# Designing a minibinder against AlbC

Our target is AlbC, a putative ABC transporter ATP-binding protein from Bacillota.

Target sequence: MPTEPYFPGFMSVKQVGAFHADFFADFSTDAFKRLAERMELSMDMKVSQLSSGMEAKLKLAVAASRDAKLLMLDEPLNGVDLLARDVILSAIIERADENNTILISSHLIDVMERVLDEVIFLKRGRVVLQGEAEAVRARHGKSIVDLYREVYAS

Starting minibinder: RKVKIIAVLFDLDPDDEDGKEKRKRIRIALEAIAIAIFKAQEVEDDGDEEVVEEVWEELVEVVEEYVDEVDEKLKKRKQ

Co-folded model of the target and the binder:
Amino acid sequence: MPTEPYFPGFMSVKQVGAFHADFFADFSTDAFKRLAERMELSMDMKVSQLSSGMEAKLKLAVAASRDAKLLMLDEPLNGVDLLARDVILSAIIERADENNTILISSHLIDVMERVLDEVIFLKRGRVVLQGEAEAVRARHGKSIVDLYREVYAS
Amino acid sequence: RKVKIIAVLFDLDPDDEDGKEKRKRIRIALEAIAIAIFKAQEVEDDGDEEVVEEVWEELVEVVEEYVDEVDEKLKKRKQ
């Protein structure tokens, strides 16, 4: 059961899109092509030829091509260099503007603070704080980064 | 719509091997949070503080139950 996108090394980027379009009824091939082009993924490249940054972009393109009100991205920036992070973040922001909610898990708190609208802090797997980012900053008088470091230290 | 990006922030546990138990716990918590958000979207704008609070109470219970199971392998948090 694919709880994660299925990317066999022998598939091209195009074939990955076609596979997911066949497997998931709500997958849009047109959205996939648009996202892949935005992220500069060649449709003809094999998965085995992708760098870790390109593979992260492919994972995002597959996930974001689902027609879902809520999109869940698990560590979408993990293992990704700075330039690829900017591309991925821009694509995430654009996807959110399409009137969708994007739930992102990340340990890169300083990166996420620039783009998040709401924050949920997990400590040892427990929700220890949640709220709209501006309200959380105002209530605690500190940035999300500083607040998280304080919560984690306790 | 005001909420577009919801960030679930967590720390890396230096005592835990990456990609192992920590990632399983986070994945379970993320799925529980997604369920709670989905439920909240069905009644969005209907009673902002009441609906949000009910969703969060349900979320906390589900997350704590799942994380206790993973964290201890076969142990649940005793409440």

Every structure and every effect on binding here is a computational prediction, not a measurement.

Step 1. Let's begin with R1T, at a binder loop arginine that only grazes target A96. The replacement may leave the binder about as potent as before. Threonine rests against target N99, apparently an even trade, so we keep the starting design.

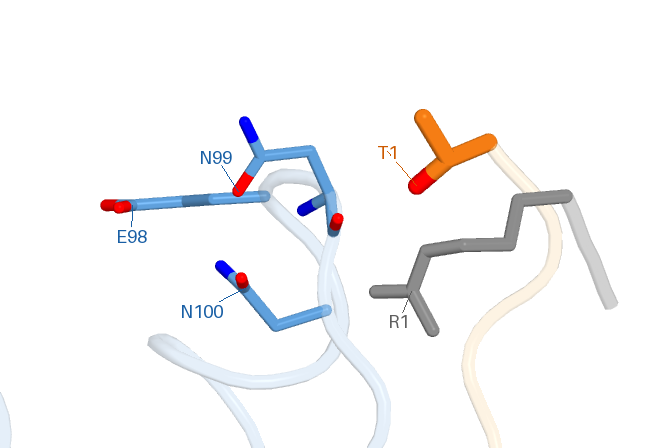
R1T near target E98, N99 and N100, with the old side chain gray, the new one orange and target residues blue. In every panel, a dashed line is a polar contact in that particular model; the description keeps to bonds found in a majority of the models.

Step 2. Now the binder is altered by L9F and L30I. Its strand residue L9 lies against target I109, M112, V119, F121 and Y148, while L30, in its first helix, meets target M72, D74, L103 and S105. The predicted grip hardly changes. Phenylalanine also reaches target L116 and I144, but isoleucine makes only faint contact. Gain and loss may cancel, and we keep neither.

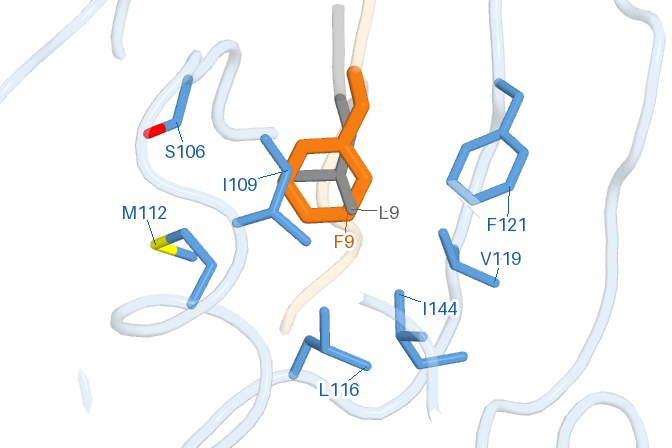
L9F among target I109, M112, L116, F121 and I144.

Step 3. Next come F10Y and R77L. Binder loop residue F10 touches target E75, S105, S106 and H107; R77, in the binder's second helix, has no lasting partner. Afterward, the design is expected to bind much as before. Tyrosine hydrogen-bonds to target E75 but loses a backbone bond to target Y148, and the leucine finds no partner either. We leave both behind.

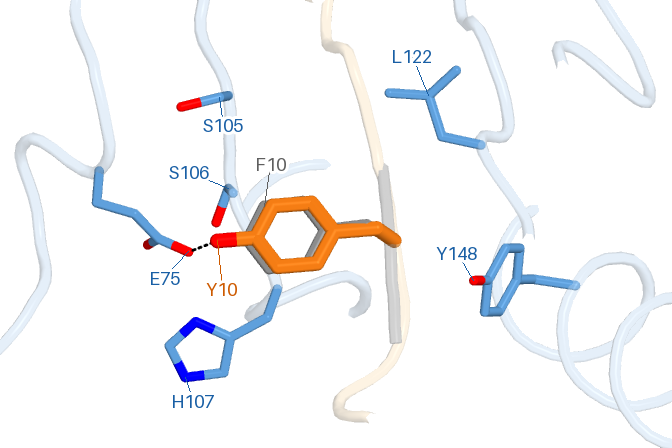
F10Y beside target E75, H107 and Y148.

Step 4. Consider R1E with V8N. Binder R1 skims target A96, while the strand's V8 sits among target L103, S105, I120 and L122. The pair is predicted to be detrimental to binding, and we drop it. The binder cannot be placed reliably, so we have no new contacts to read. A polar amide plausibly suits that greasy patch poorly, though V8N is not tested alone.

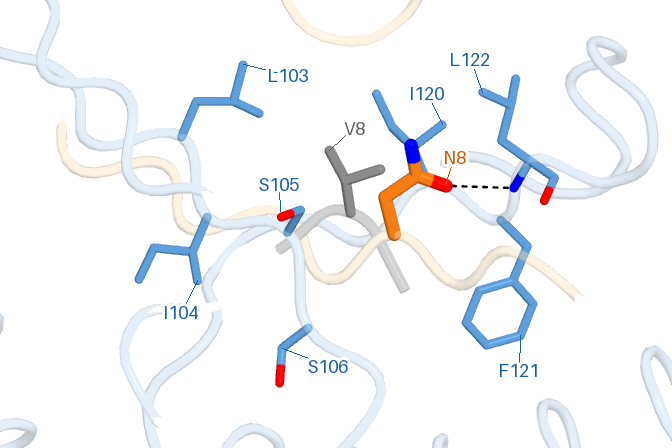
V8N with target L103, S105, I120 and L122.

Step 5. Here we model E64N, at a second-helix glutamate that just brushes target R126, and it appears to enhance binding. Asparagine settles against target R126 and V127 and hydrogen-bonds to the latter's backbone. An amide can donate a hydrogen bond where a carboxylate cannot, which may explain the gain. This becomes the best design so far.

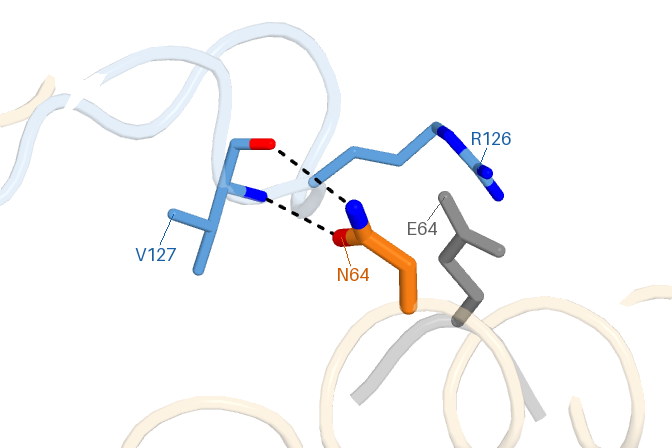
E64N beside target R126 and V127.

Step 6. L30M changes a first-helix leucine that touches target M72, D74 and S105. We predict about the same potency as the best design so far. Methionine trades target D74 for L103, suggesting that either hydrophobic side chain serves. Leucine stays.

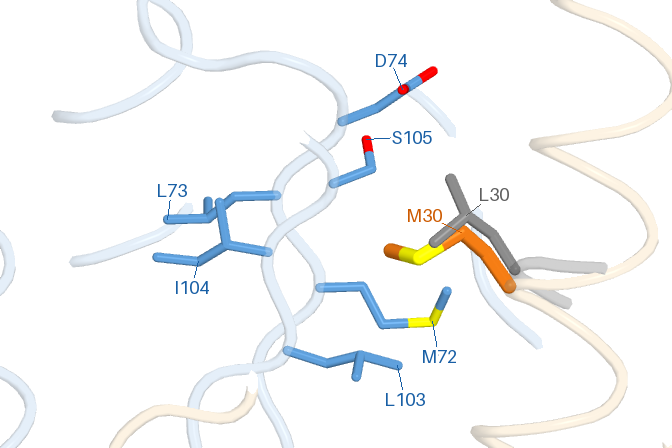
L30M near target M72, D74, L103 and S105.

Step 7. We alter the binder's strand with K4N and A7Y. K4 pairs its backbone with target I102; A7 pairs with target E118 and I120 and nestles against target M112 and L116. The modeled grip loosens, and no trustworthy arrangement emerges. My guess is that tyrosine overfills a space suited to a methyl group, though K4N could contribute. Both are discarded.

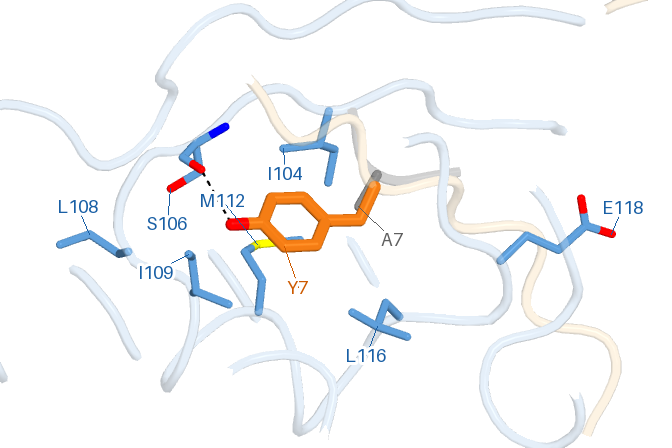
A7Y among target I104, I109, M112 and L116.

Step 8. Take W56S and N64Y, both in the second helix. Binder W56 contacts target I120 and hydrogen-bonds to target Q130, while binder N64 holds target R126 and V127. After these replacements, the binder is expected to bind more loosely. Neither new side chain keeps a stable contact, so either loss could be responsible. We retain W56 and N64.

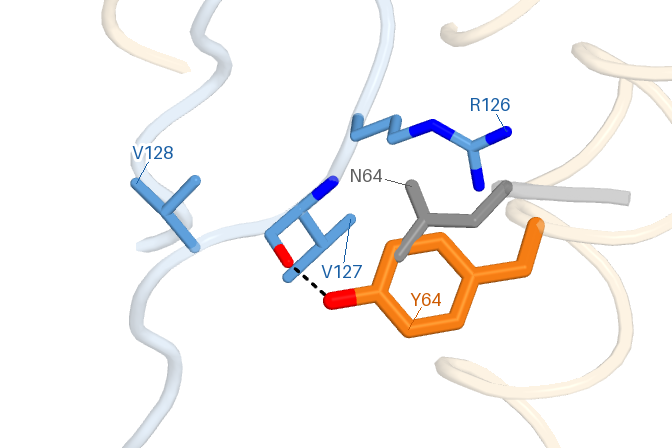
N64Y near target R126, V127 and V128.

Step 9. V3P changes a binder loop valine that scarcely reaches target D117. It is likely neutral for predicted binding. Proline only brushes target N100 and D117, so perhaps little is at stake here. We keep valine.

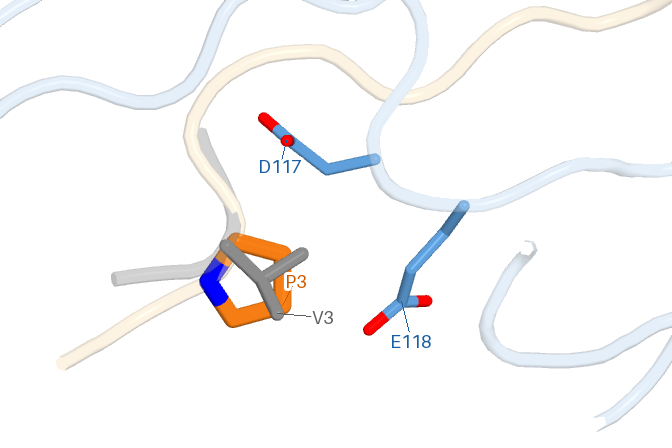
V3P beside target D117 and E118.

Step 10. What we model now is K4Q, where the binder's strand pairs with target I102, and it appears to leave binding essentially unaffected. Glutamine preserves that pairing, touches target A96 and adds a backbone bond to target D117. The backbone may matter most here, and lysine stays.

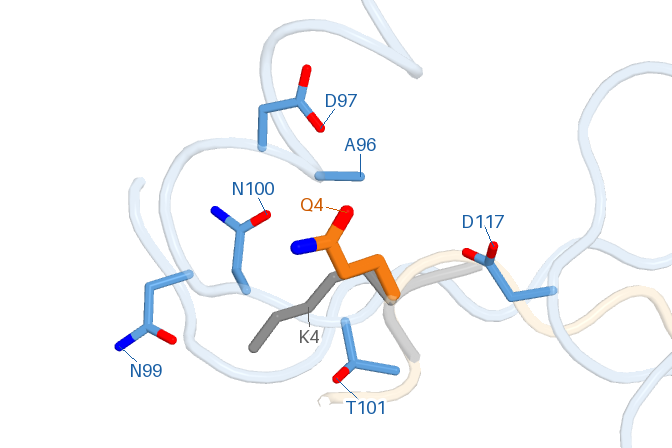
K4Q near target A96, D97 and D117.

Step 11. F38Q and V60L change one residue in each binder helix. F38 grazes target L70, and V60 leans on target V127. Together they may render the binder more potent, by our prediction. Glutamine sits more fully against target L70, and leucine meets target Q130. A closer fit at either site could explain it, and we carry both forward.

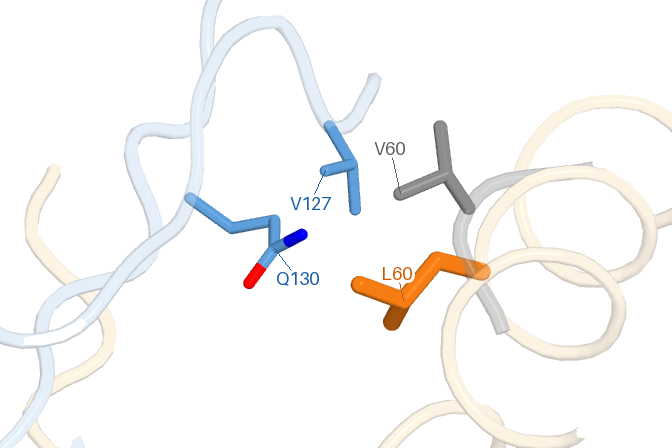
V60L with target V127 and Q130.

Step 12. The binder next receives Q38M and N64I. Its Q38 touches target L70, and its N64 engages target R126 and V127. The computed grip slackens. Methionine still reaches target L70, but isoleucine keeps only target R126. I suspect the lost hydrogen bond to target V127, although the replacements come together. Neither is kept.

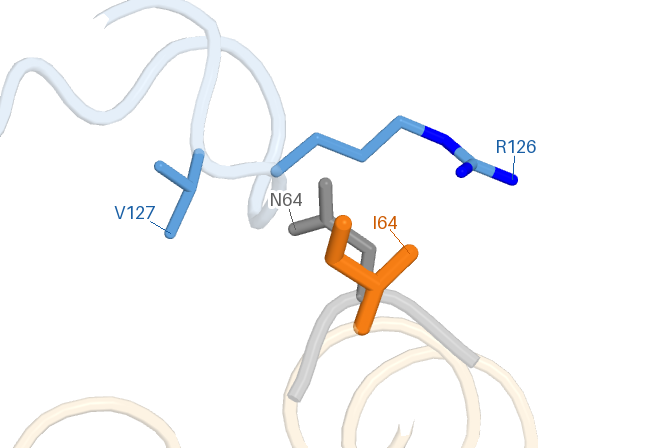
N64I beside target R126 and V127.

Step 13. Now look at I37Y and D45N. The first helix's I37 contacts target L70 and L103, and binder loop residue D45 forms a salt bridge with target K69. After the change, the binder is predicted to bind tighter. Tyrosine keeps target L70 and hydrogen-bonds to target T101, binder E31 gains target M72, and the salt bridge disappears. A ring with a hydroxyl may suit this partly polar surface, but we cannot separate the two replacements. Both go forward.

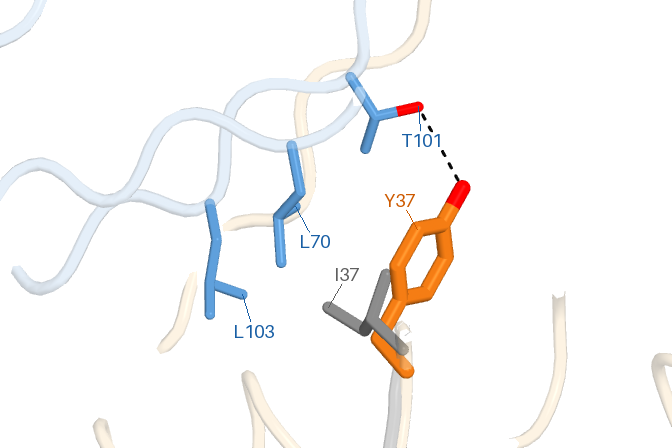
I37Y among target L70, T101 and L103.

Step 14. A7M comes paired with N64I. Binder A7 faces target M112 and L116, and binder N64 bonds to the backbone of target V127. The combination is predicted to be strongly detrimental. Methionine reaches further, to target S106 and I109, but neighboring binder V8 loses its backbone bond to target S106. Isoleucine touches target V127 without a hydrogen bond. The drop exceeds that of step 12, hinting that bulk at position 7 disturbs the strand. We reject both.

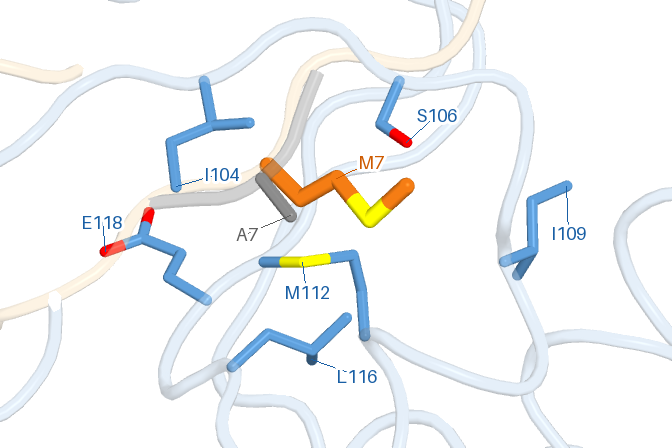
A7M among target S106, I109, M112 and L116.

Step 15. This time we model I6K and E31D. The strand's I6 lies across target T101, L103, E118 and I120, and the first helix's E31 touches target M72. The pair appears to impair predicted binding. Lysine forms a salt bridge with target E118 but gives up target L103 and I120, while aspartate loses target M72. The charge pair probably cannot repay the lost packing, and neither replacement stays.

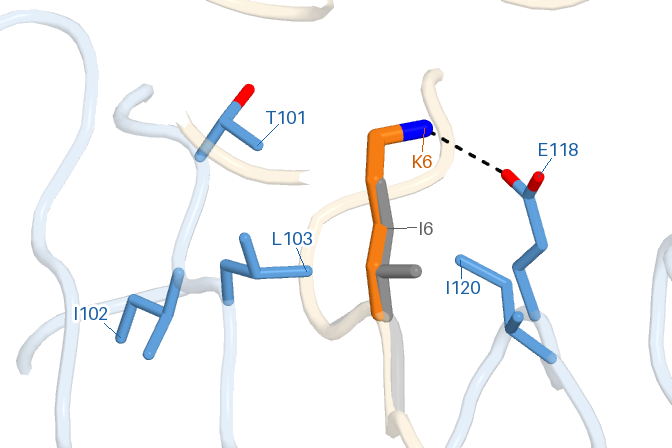
I6K with target T101, L103, E118 and I120.

Step 16. Turn to D11K and R25I. Binder loop residue D11 rests against target Y148 and Y152, and the first helix's R25 skims target R124. We predict that these may make the binder more potent. Lysine keeps the same partners, and isoleucine only brushes target R124, G125 and R126, so their own contacts explain little. Elsewhere, binder A29 gains target G125, and binder V67 and D71 gain target R126, which may help. We keep both.

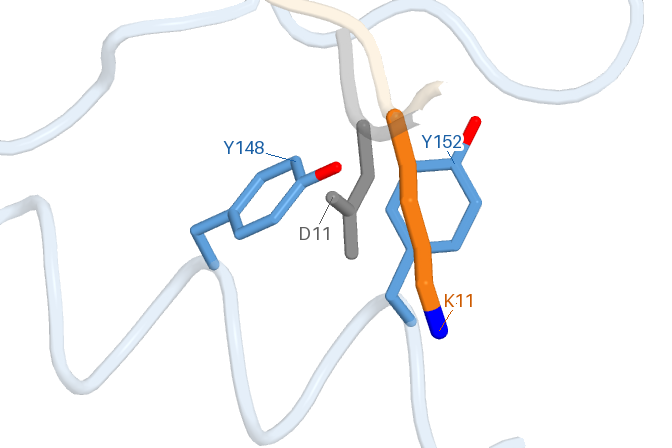
D11K beside target Y148 and Y152.

Step 17. The binder is altered by L9G and E57Q. Its L9 contacts target I109, M112, V119 and F121, and its second-helix E57 grazes target Q130. The predicted grip stays about as it was. Glycine loses the side-chain packing but preserves strand pairing and adds a backbone bond to target Y152, while glutamine hydrogen-bonds to target Q130. Those bonds may compensate, and we adopt neither replacement.

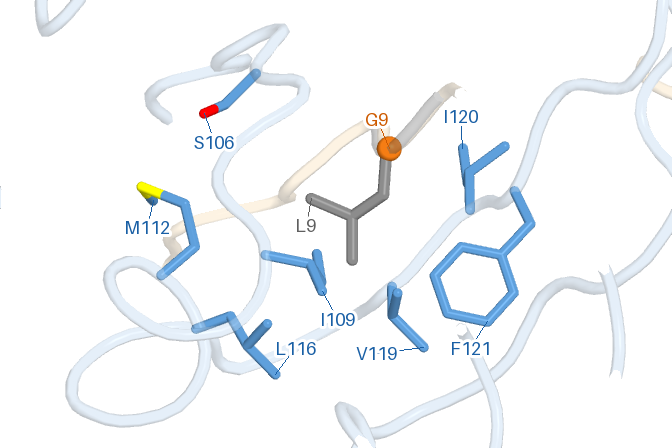
L9G among target I109, M112, V119 and F121.

Our best design overall comes from step 16. It carries D11K, R25I, I37Y, F38Q, D45N, V60L and E64N, and is predicted to bind far better than the start, with a confidently modeled interface.

Final minibinder: RKVKIIAVLFKLDPDDEDGKEKRKIIRIALEAIAIAYQKAQEVENDGDEEVVEEVWEELLEVVNEYVDEVDEKLKKRKQ

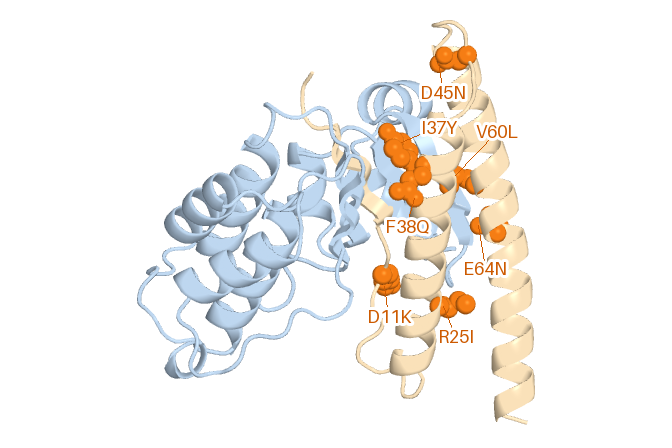
The final complex, with the target pale blue, the binder pale orange and side chains that differ from the start as orange spheres.

So what does AlbC want? The predictions favor a binder strand, residues 4 to 9, whose backbone pairs with target strands on both sides. They favor hydrophobic side chains at binder positions 5, 6 and 8, a small one at 7, and an aromatic at 10. Position 9 seems more forgiving, although its variants come with other replacements.

On the binder's helices, the favored design places hydrophobic L30, I33, W56 and L60 against the target, with Y37 hydrogen-bonding to target T101 and acidic D68 and D71 meeting target R126. The clearest single gain is binder N64, whose amide reaches the backbone of target V127.

The cautions all come from paired replacements, so they are inferences: avoid charge at binder position 6, bulk at 7, polarity at 8, and giving up the contacts of W56 or the hydrogen bond of N64.